An arginine on a helix of 3-dehydroquinate dehydratase from Alphaproteobacteria marks the site studied here, placing a positive charge beside a nonpolar patch. A 92-residue minibinder faces this target mainly with its strands and loops. Every statement about binding rests on a prediction, and the structures too are computed rather than measured.

Target sequence: MTDRERRTQPMHLAYVTTTARGATDRLLSEVATRLDAKGVRLAGVVQTNTECADNARCDMDLRVMPGPEVIRISQTLGTGSRGCRLDPGELERAVGLVSAALAEDPELLIVNKFGKHEADGRGFRPLIAEALARDIPVLLGVNGLNEERFLAFTEGAAVKLSPEPDALVDWVEKVRASRIQAA

Starting binder: MTLEEAAARIVRVARERGYEVRAIARVRYPPRNVLSPHIVLFRGYIVLKLEIENVDGDPDGPVRLTEFFYLPDPEDKREARAFVRRVREALR

Modelled complex:
Amino acid sequence: MTDRERRTQPMHLAYVTTTARGATDRLLSEVATRLDAKGVRLAGVVQTNTECADNARCDMDLRVMPGPEVIRISQTLGTGSRGCRLDPGELERAVGLVSAALAEDPELLIVNKFGKHEADGRGFRPLIAEALARDIPVLLGVNGLNEERFLAFTEGAAVKLSPEPDALVDWVEKVRASRIQAA
Amino acid sequence: MTLEEAAARIVRVARERGYEVRAIARVRYPPRNVLSPHIVLFRGYIVLKLEIENVDGDPDGPVRLTEFFYLPDPEDKREARAFVRRVREALR
């Protein structure tokens, strides 16, 4: 095999981390809005968190793209429980909706978080892998506690982006322009 | 062997081994714009892509296969590599 004929298809995978609670979610929501306004066909999820004033519970909602679906992925674990807890059934429902959207060959997949479920091989991880295999660019939020495991899974293929809206949009436009040119 | 015949053999071996064929695309590689079939395969949590092309652009000549694995666990990667070996044998 000659070097000319052995062209490695790049994996278009980028991620962002932040230190402030909720900052990644707000960043990805803003980026999704900007890209949609630019006519980029998106699939995926962004998250909104709502904290209760009385310390009872917090709400985590996924906005599924494209379309208007919002899925509450948090749940109450009974009286006395505090903080947020994932609803595995609602999370899997969100995964199903994104899977259907991915079949429509979007220009970008956004997943709000590569977290514990994804590190364990569940949640959005199979869809992320499918998108990458189909040459669909993927933009992820990664919690800093999971960054080492995430990087091990990508075997050095992921690009870390500055947590600035312009940096993320610029990356998307760049990979979008370089994506498959075949008819 | 033609790339169409090579792809058909890959699909046959994949289905024999329990893989689902999720997509087959024709991908143009700059700067020469050679059309290369990309075959995306799933089995459980295994996700891989097989890219095939003719050596030196000979449409009936030898076929070169390149494999890519996406976010594999070590056990899944081992299984997928064994599958790819079987595919390479089928393309000889």

Each trial mutates the parent sequence, meaning the best design so far, and is judged against it.

## Trial 1: Position 64

Q: If we introduce R to V at binder position 64, should we expect improvement?

A: No, expect no meaningful change. Neither side chain keeps a contact with the target from this spot on strand 4. The pose shifts: binder K49 gains a hydrogen bond to the backbone of target A133, while binder D73 loses its salt bridge to target R125. The starting binder remains the parent sequence.

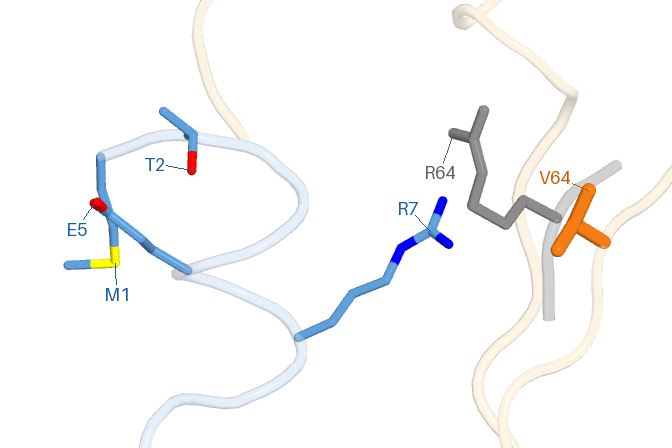
R (gray) to V (orange) at binder position 64, with target M1, T2, E5 and R7 in blue. Dashes in these pictures mark polar contacts in a single prediction; the text follows the consensus of the predictions, so the two can differ.

## Trial 2: Position 71

Q: Should L to D at binder position 71 be considered a gain-of-binding mutation?

A: No, a large loss is predicted. From a loop, L71 nestles against target R125, I128, A129, F153 and T154, and its backbone hydrogen-bonds to R125. The aspartate variant cannot be placed reliably, probably because a short, charged side chain suits this largely nonpolar patch poorly. Leucine stays.

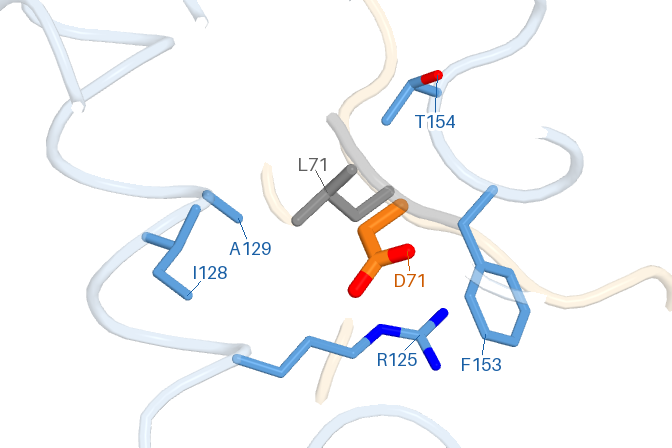
L to D at position 71, overlaid on the parent pose, with target R125, I128, A129, F153 and T154.

## Trial 3: Position 77

Q: In which direction is K to E at binder position 77 predicted to shift affinity?

A: Downward; predicted affinity drops. K77, on helix 2, forms a salt bridge with target E155. The variant's placement is uncertain, but reversing the charge presumably turns attraction into repulsion. Lysine is kept.

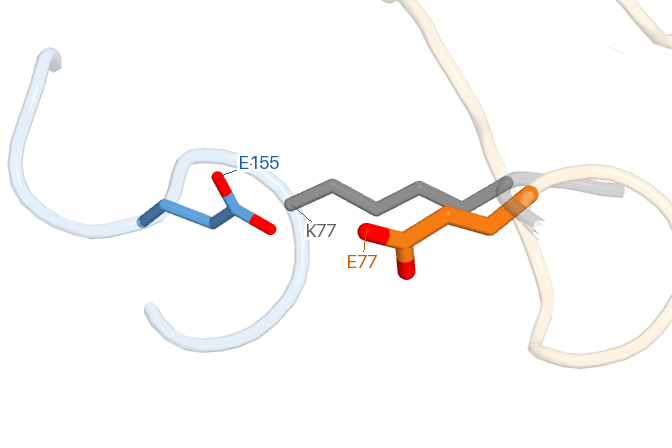
K to E at position 77, overlaid on the parent pose, with target E155.

## Trial 4: Position 49

Q: Does K to L at binder position 49 enhance binding?

A: No, it sharply reduces predicted binding. K49 reaches from strand 3 to form a salt bridge with target D135. No dependable pose emerges with leucine, which may leave this polar spot without a partner, since its side chain offers neither charge nor hydrogen bonds. The parent sequence stands.

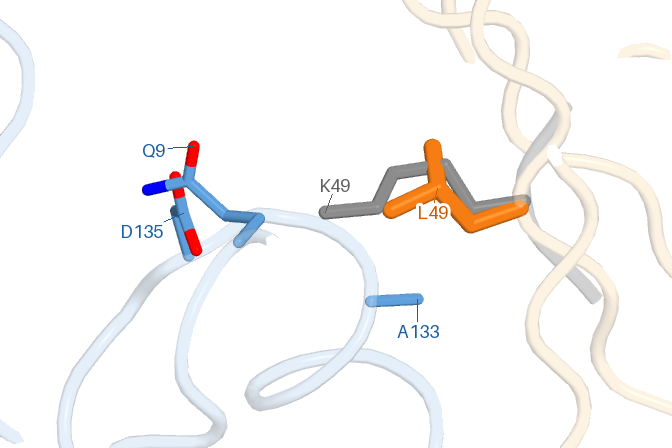
K to L at position 49, overlaid on the parent pose, with target Q9, A133 and D135.

## Trial 5: Position 70

Q: Is Y to L at binder position 70 expected to enhance or reduce affinity?

A: It is expected to reduce it. Y70, on strand 4, lies against target M11, A129, L132 and A133. The variant's contacts are uncertain, but leucine, although hydrophobic, probably cannot cover the same surface as the broad ring. Tyrosine stays.

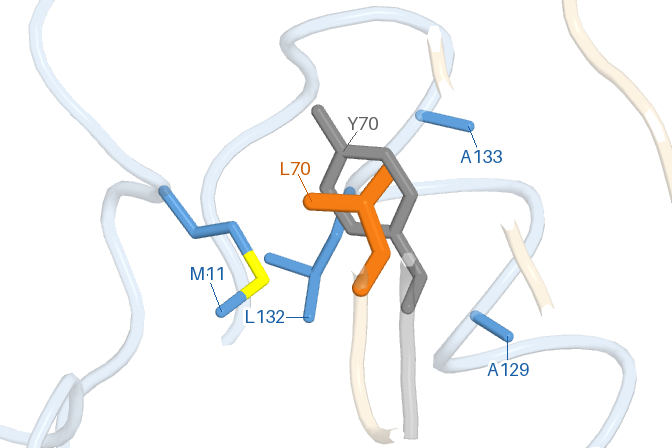
Y to L at position 70, with target M11, A129, L132 and A133.

## Trial 6: Position 64

Q: If we introduce R to Y at binder position 64, should the binder improve?

A: No, expect about the same result. Like arginine, tyrosine finds no lasting partner here. In the shifted pose, binder Y29 meets target R7 and binder Y45 meets target G121, without evident benefit. The mutation is set aside.

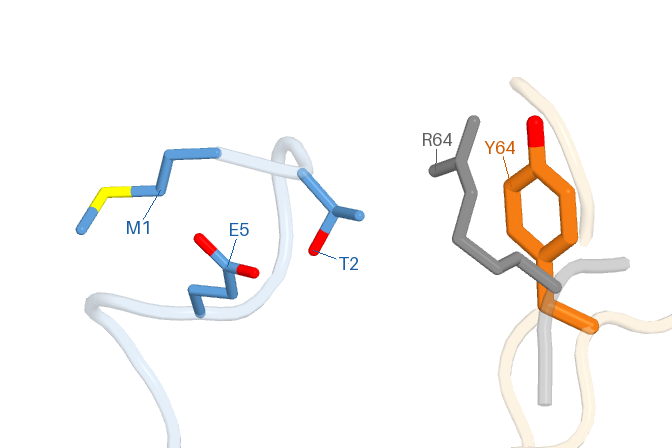
R to Y at position 64, with target M1, T2 and E5.

## Trial 7: Position 64

Q: Does R to G at binder position 64 count as a gain-of-binding mutation?

A: No, it is predicted to be neutral. Glycine also stays out of regular contact, though the pose moves and binder L71 stops packing against target R125. With valine, tyrosine and glycine all tolerated, this side chain seems to matter little. The parent sequence is unchanged.

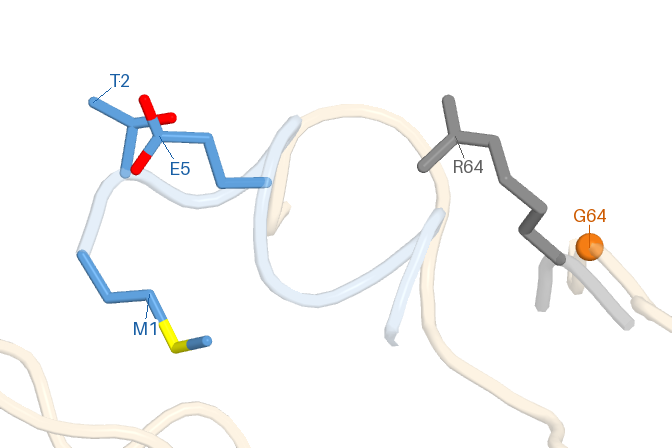
R to G at position 64, with target M1, T2 and E5.

## Trial 8: Position 28

Q: Which way should R to H at binder position 28 move affinity?

A: Neither way; computed affinity is about the same. R28, on strand 1, hydrogen-bonds to the backbone of target Q181. Histidine loses that bond without replacing it, and the pose shifts. A bond so near the end of the target chain may be worth little. Arginine remains.

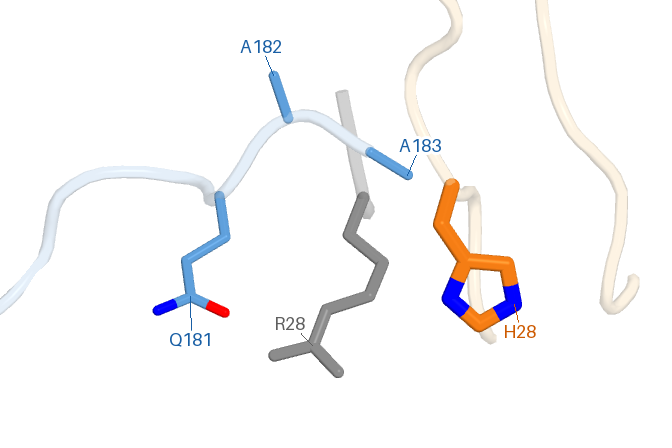
R to H at position 28, with target Q181, A182 and A183.

## Trial 9: Position 40

Q: Does V to E at binder position 40 strengthen binding?

A: No, modelled binding is far weaker. V40, on strand 2, rests against target A133. The variant has no trustworthy pose; a likely reason is that glutamate forces extra length and a charge into a close nonpolar contact. Valine is kept.

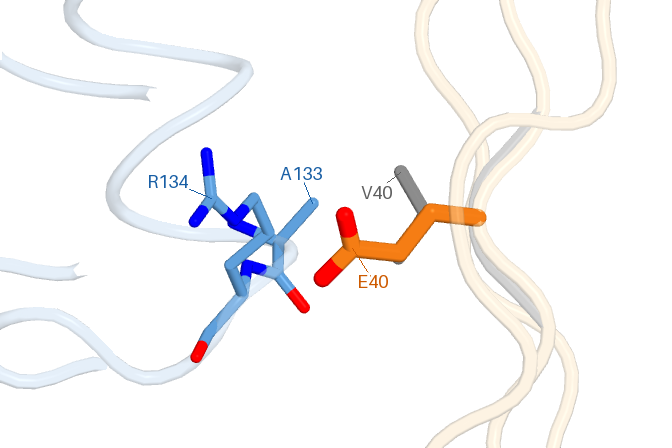
V to E at position 40, overlaid on the parent pose, with target A133 and R134.

## Trial 10: Position 30

Q: Is P to M at binder position 30 expected to be affinity-enhancing or affinity-reducing?

A: It is expected to be neither. This loop position has no consistent target contact with either residue. As the pose adjusts, binder A23 meets target R134 and binder K49 hydrogen-bonds to the backbone of target A133, while binder L71 loses its packing against target R125. Proline stays.

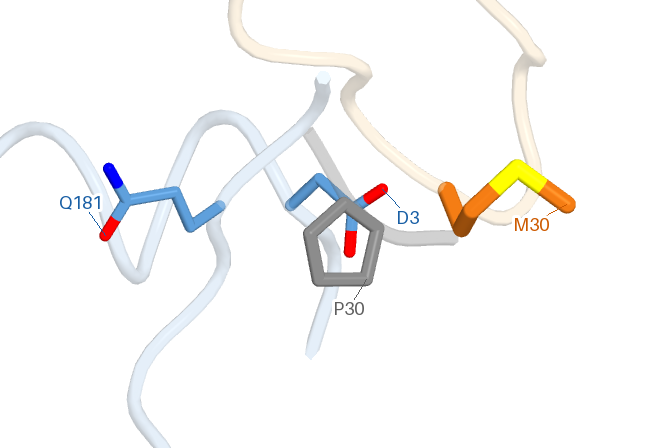
P to M at position 30, with target D3 and Q181.

## Trial 11: Position 72

Q: If we introduce P to F at binder position 72, should we expect a better binder?

A: No, expect little change. The loop proline only grazes target R125 and F153, and the larger ring does no more. The pose shifts, bringing binder Y29 against target R7, binder Y45 against target G121, and binder K49 into a hydrogen bond with the backbone of target A133. These additions bring no clear gain, and the parent sequence stands.

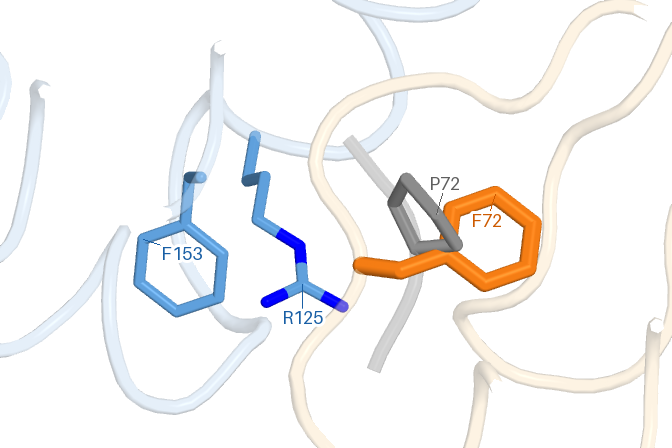
P to F at position 72, with target R125 and F153.

## Trial 12: Position 71

Q: Should L to E at binder position 71 be considered a gain-of-binding mutation?

A: No, it is predicted to lose binding. Leucine's fit against target R125, I128, A129, F153 and T154 gives way to an uncertain pose. The loss is milder than with aspartate, perhaps because glutamate has an extra methylene, but both results suggest that this patch disfavors a carboxylate. Leucine is retained.

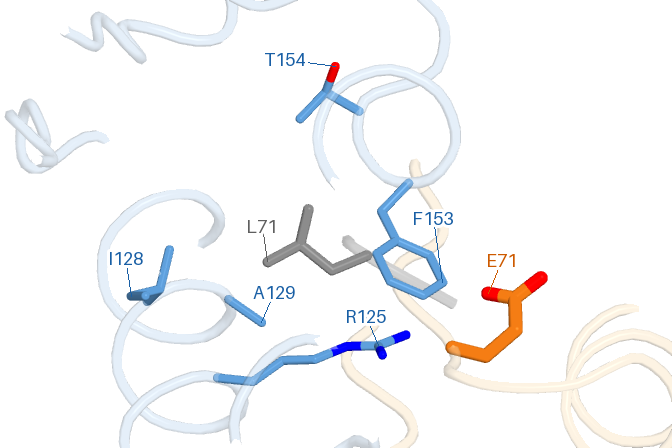
L to E at position 71, overlaid on the parent pose, with target R125, I128, A129, F153 and T154.

## Trial 13: Positions 66 and 76

Q: In which direction do T to F at binder position 66 and D to E at position 76 together shift affinity?

A: Upward; predicted affinity rises. Neither original residue engages the target consistently. Now F66, on strand 4, lies against target D3, R6 and R7, while E76, on helix 2, forms a salt bridge with target R125, and binder D73 loses its own. In the shifted pose, binder Y45 meets target G121, binder L71 reaches target L132, and binder K49 hydrogen-bonds to the backbone of target A133.

The ring's larger surface and glutamate's longer reach could each help, but their effects cannot be separated. Both mutations enter the parent sequence.

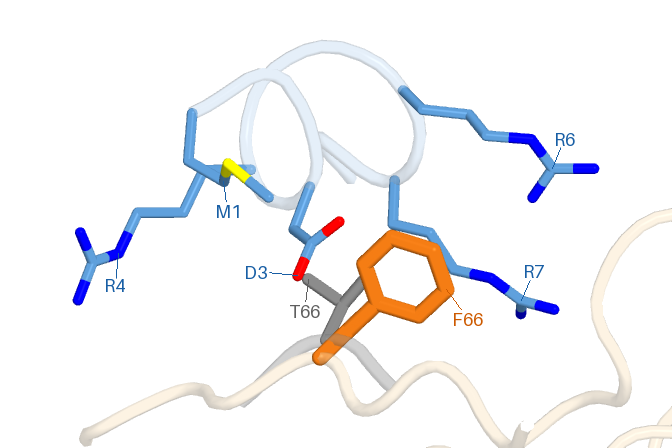
T to F at position 66, with target M1, D3, R4, R6 and R7.

## Trial 14: Position 45

Q: Does Y to S at binder position 45 enhance binding?

A: Yes, it enhances predicted binding. Tyrosine and serine both touch target G121 from this loop, so that contact needs no ring. Elsewhere, binder K49 loses its salt bridge to target D135. The contacts do not explain the improvement. Serine is carried forward.

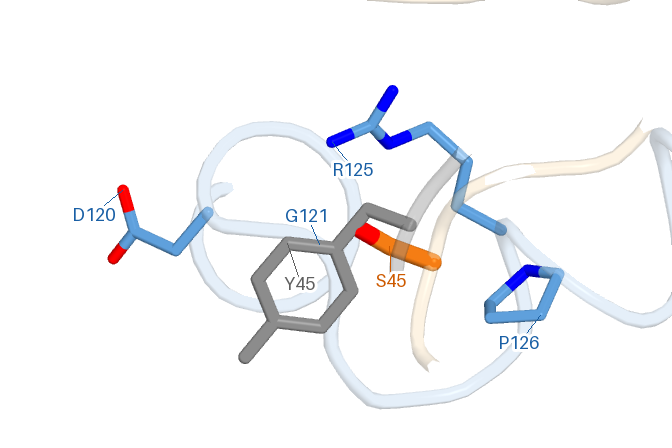
Y to S at position 45, with target D120, G121, R125 and P126.

## Trial 15: Position 42

Q: Is F to R at binder position 42 expected to enhance or reduce affinity?

A: It is expected to enhance it greatly. On strand 2, F42 lies against target E130, whereas R42 rests on target P126. Binder A23 also meets target R134, and binder K49 regains its salt bridge to target D135. A positive side chain may suit the surroundings of acidic E130 better than a nonpolar ring, although R42 shows no salt bridge. Arginine is adopted.

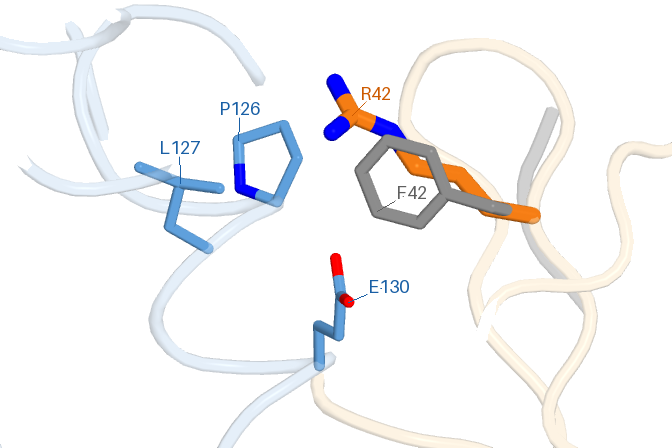
F to R at position 42, with target P126, L127 and E130.

## What the target wants

The best design comes from trial 15 and is predicted to bind far better than the start. It carries F to R at position 42, Y to S at position 45, T to F at position 66 and D to E at position 76.

Final binder: MTLEEAAARIVRVARERGYEVRAIARVRYPPRNVLSPHIVLRRGSIVLKLEIENVDGDPDGPVRLFEFFYLPDPEEKREARAFVRRVREALR

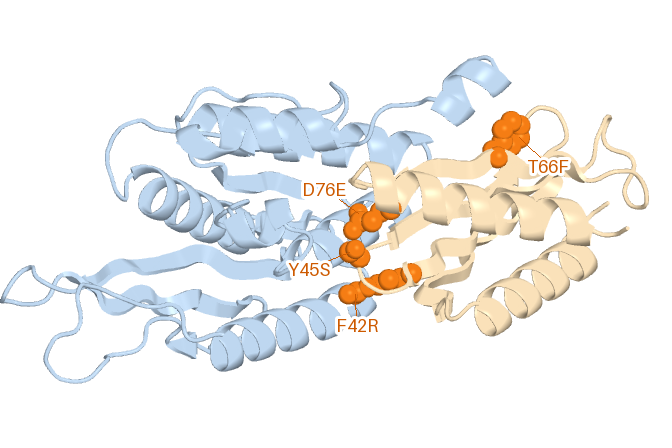
The final complex, with the target pale blue, the binder pale orange and side chains that differ from the start as orange spheres.

The predictions favor a nonpolar center over target I128, A129, L132, A133 and F153. The binder supplies it with leucine at position 71, a broad aromatic residue at 70 and a compact hydrophobic one at 40.

Around that center, they favor complementary charges, with binder K49 facing target D135 and binder K77 facing target E155. The final model also pairs binder R22 with target E130, and binder E51 and E53 with target R7, though no trial tests these. On the binder, arginine is preferred to phenylalanine at 42 and serine to tyrosine at 45, while F66 and E76 are favored as a pair.

The predictions argue against acidic residues at binder positions 40, 71 and 77, and against leucine at 49 or 70. The mutations tried at 28, 30, 64 and 72, where contact is peripheral or absent, make little predicted difference.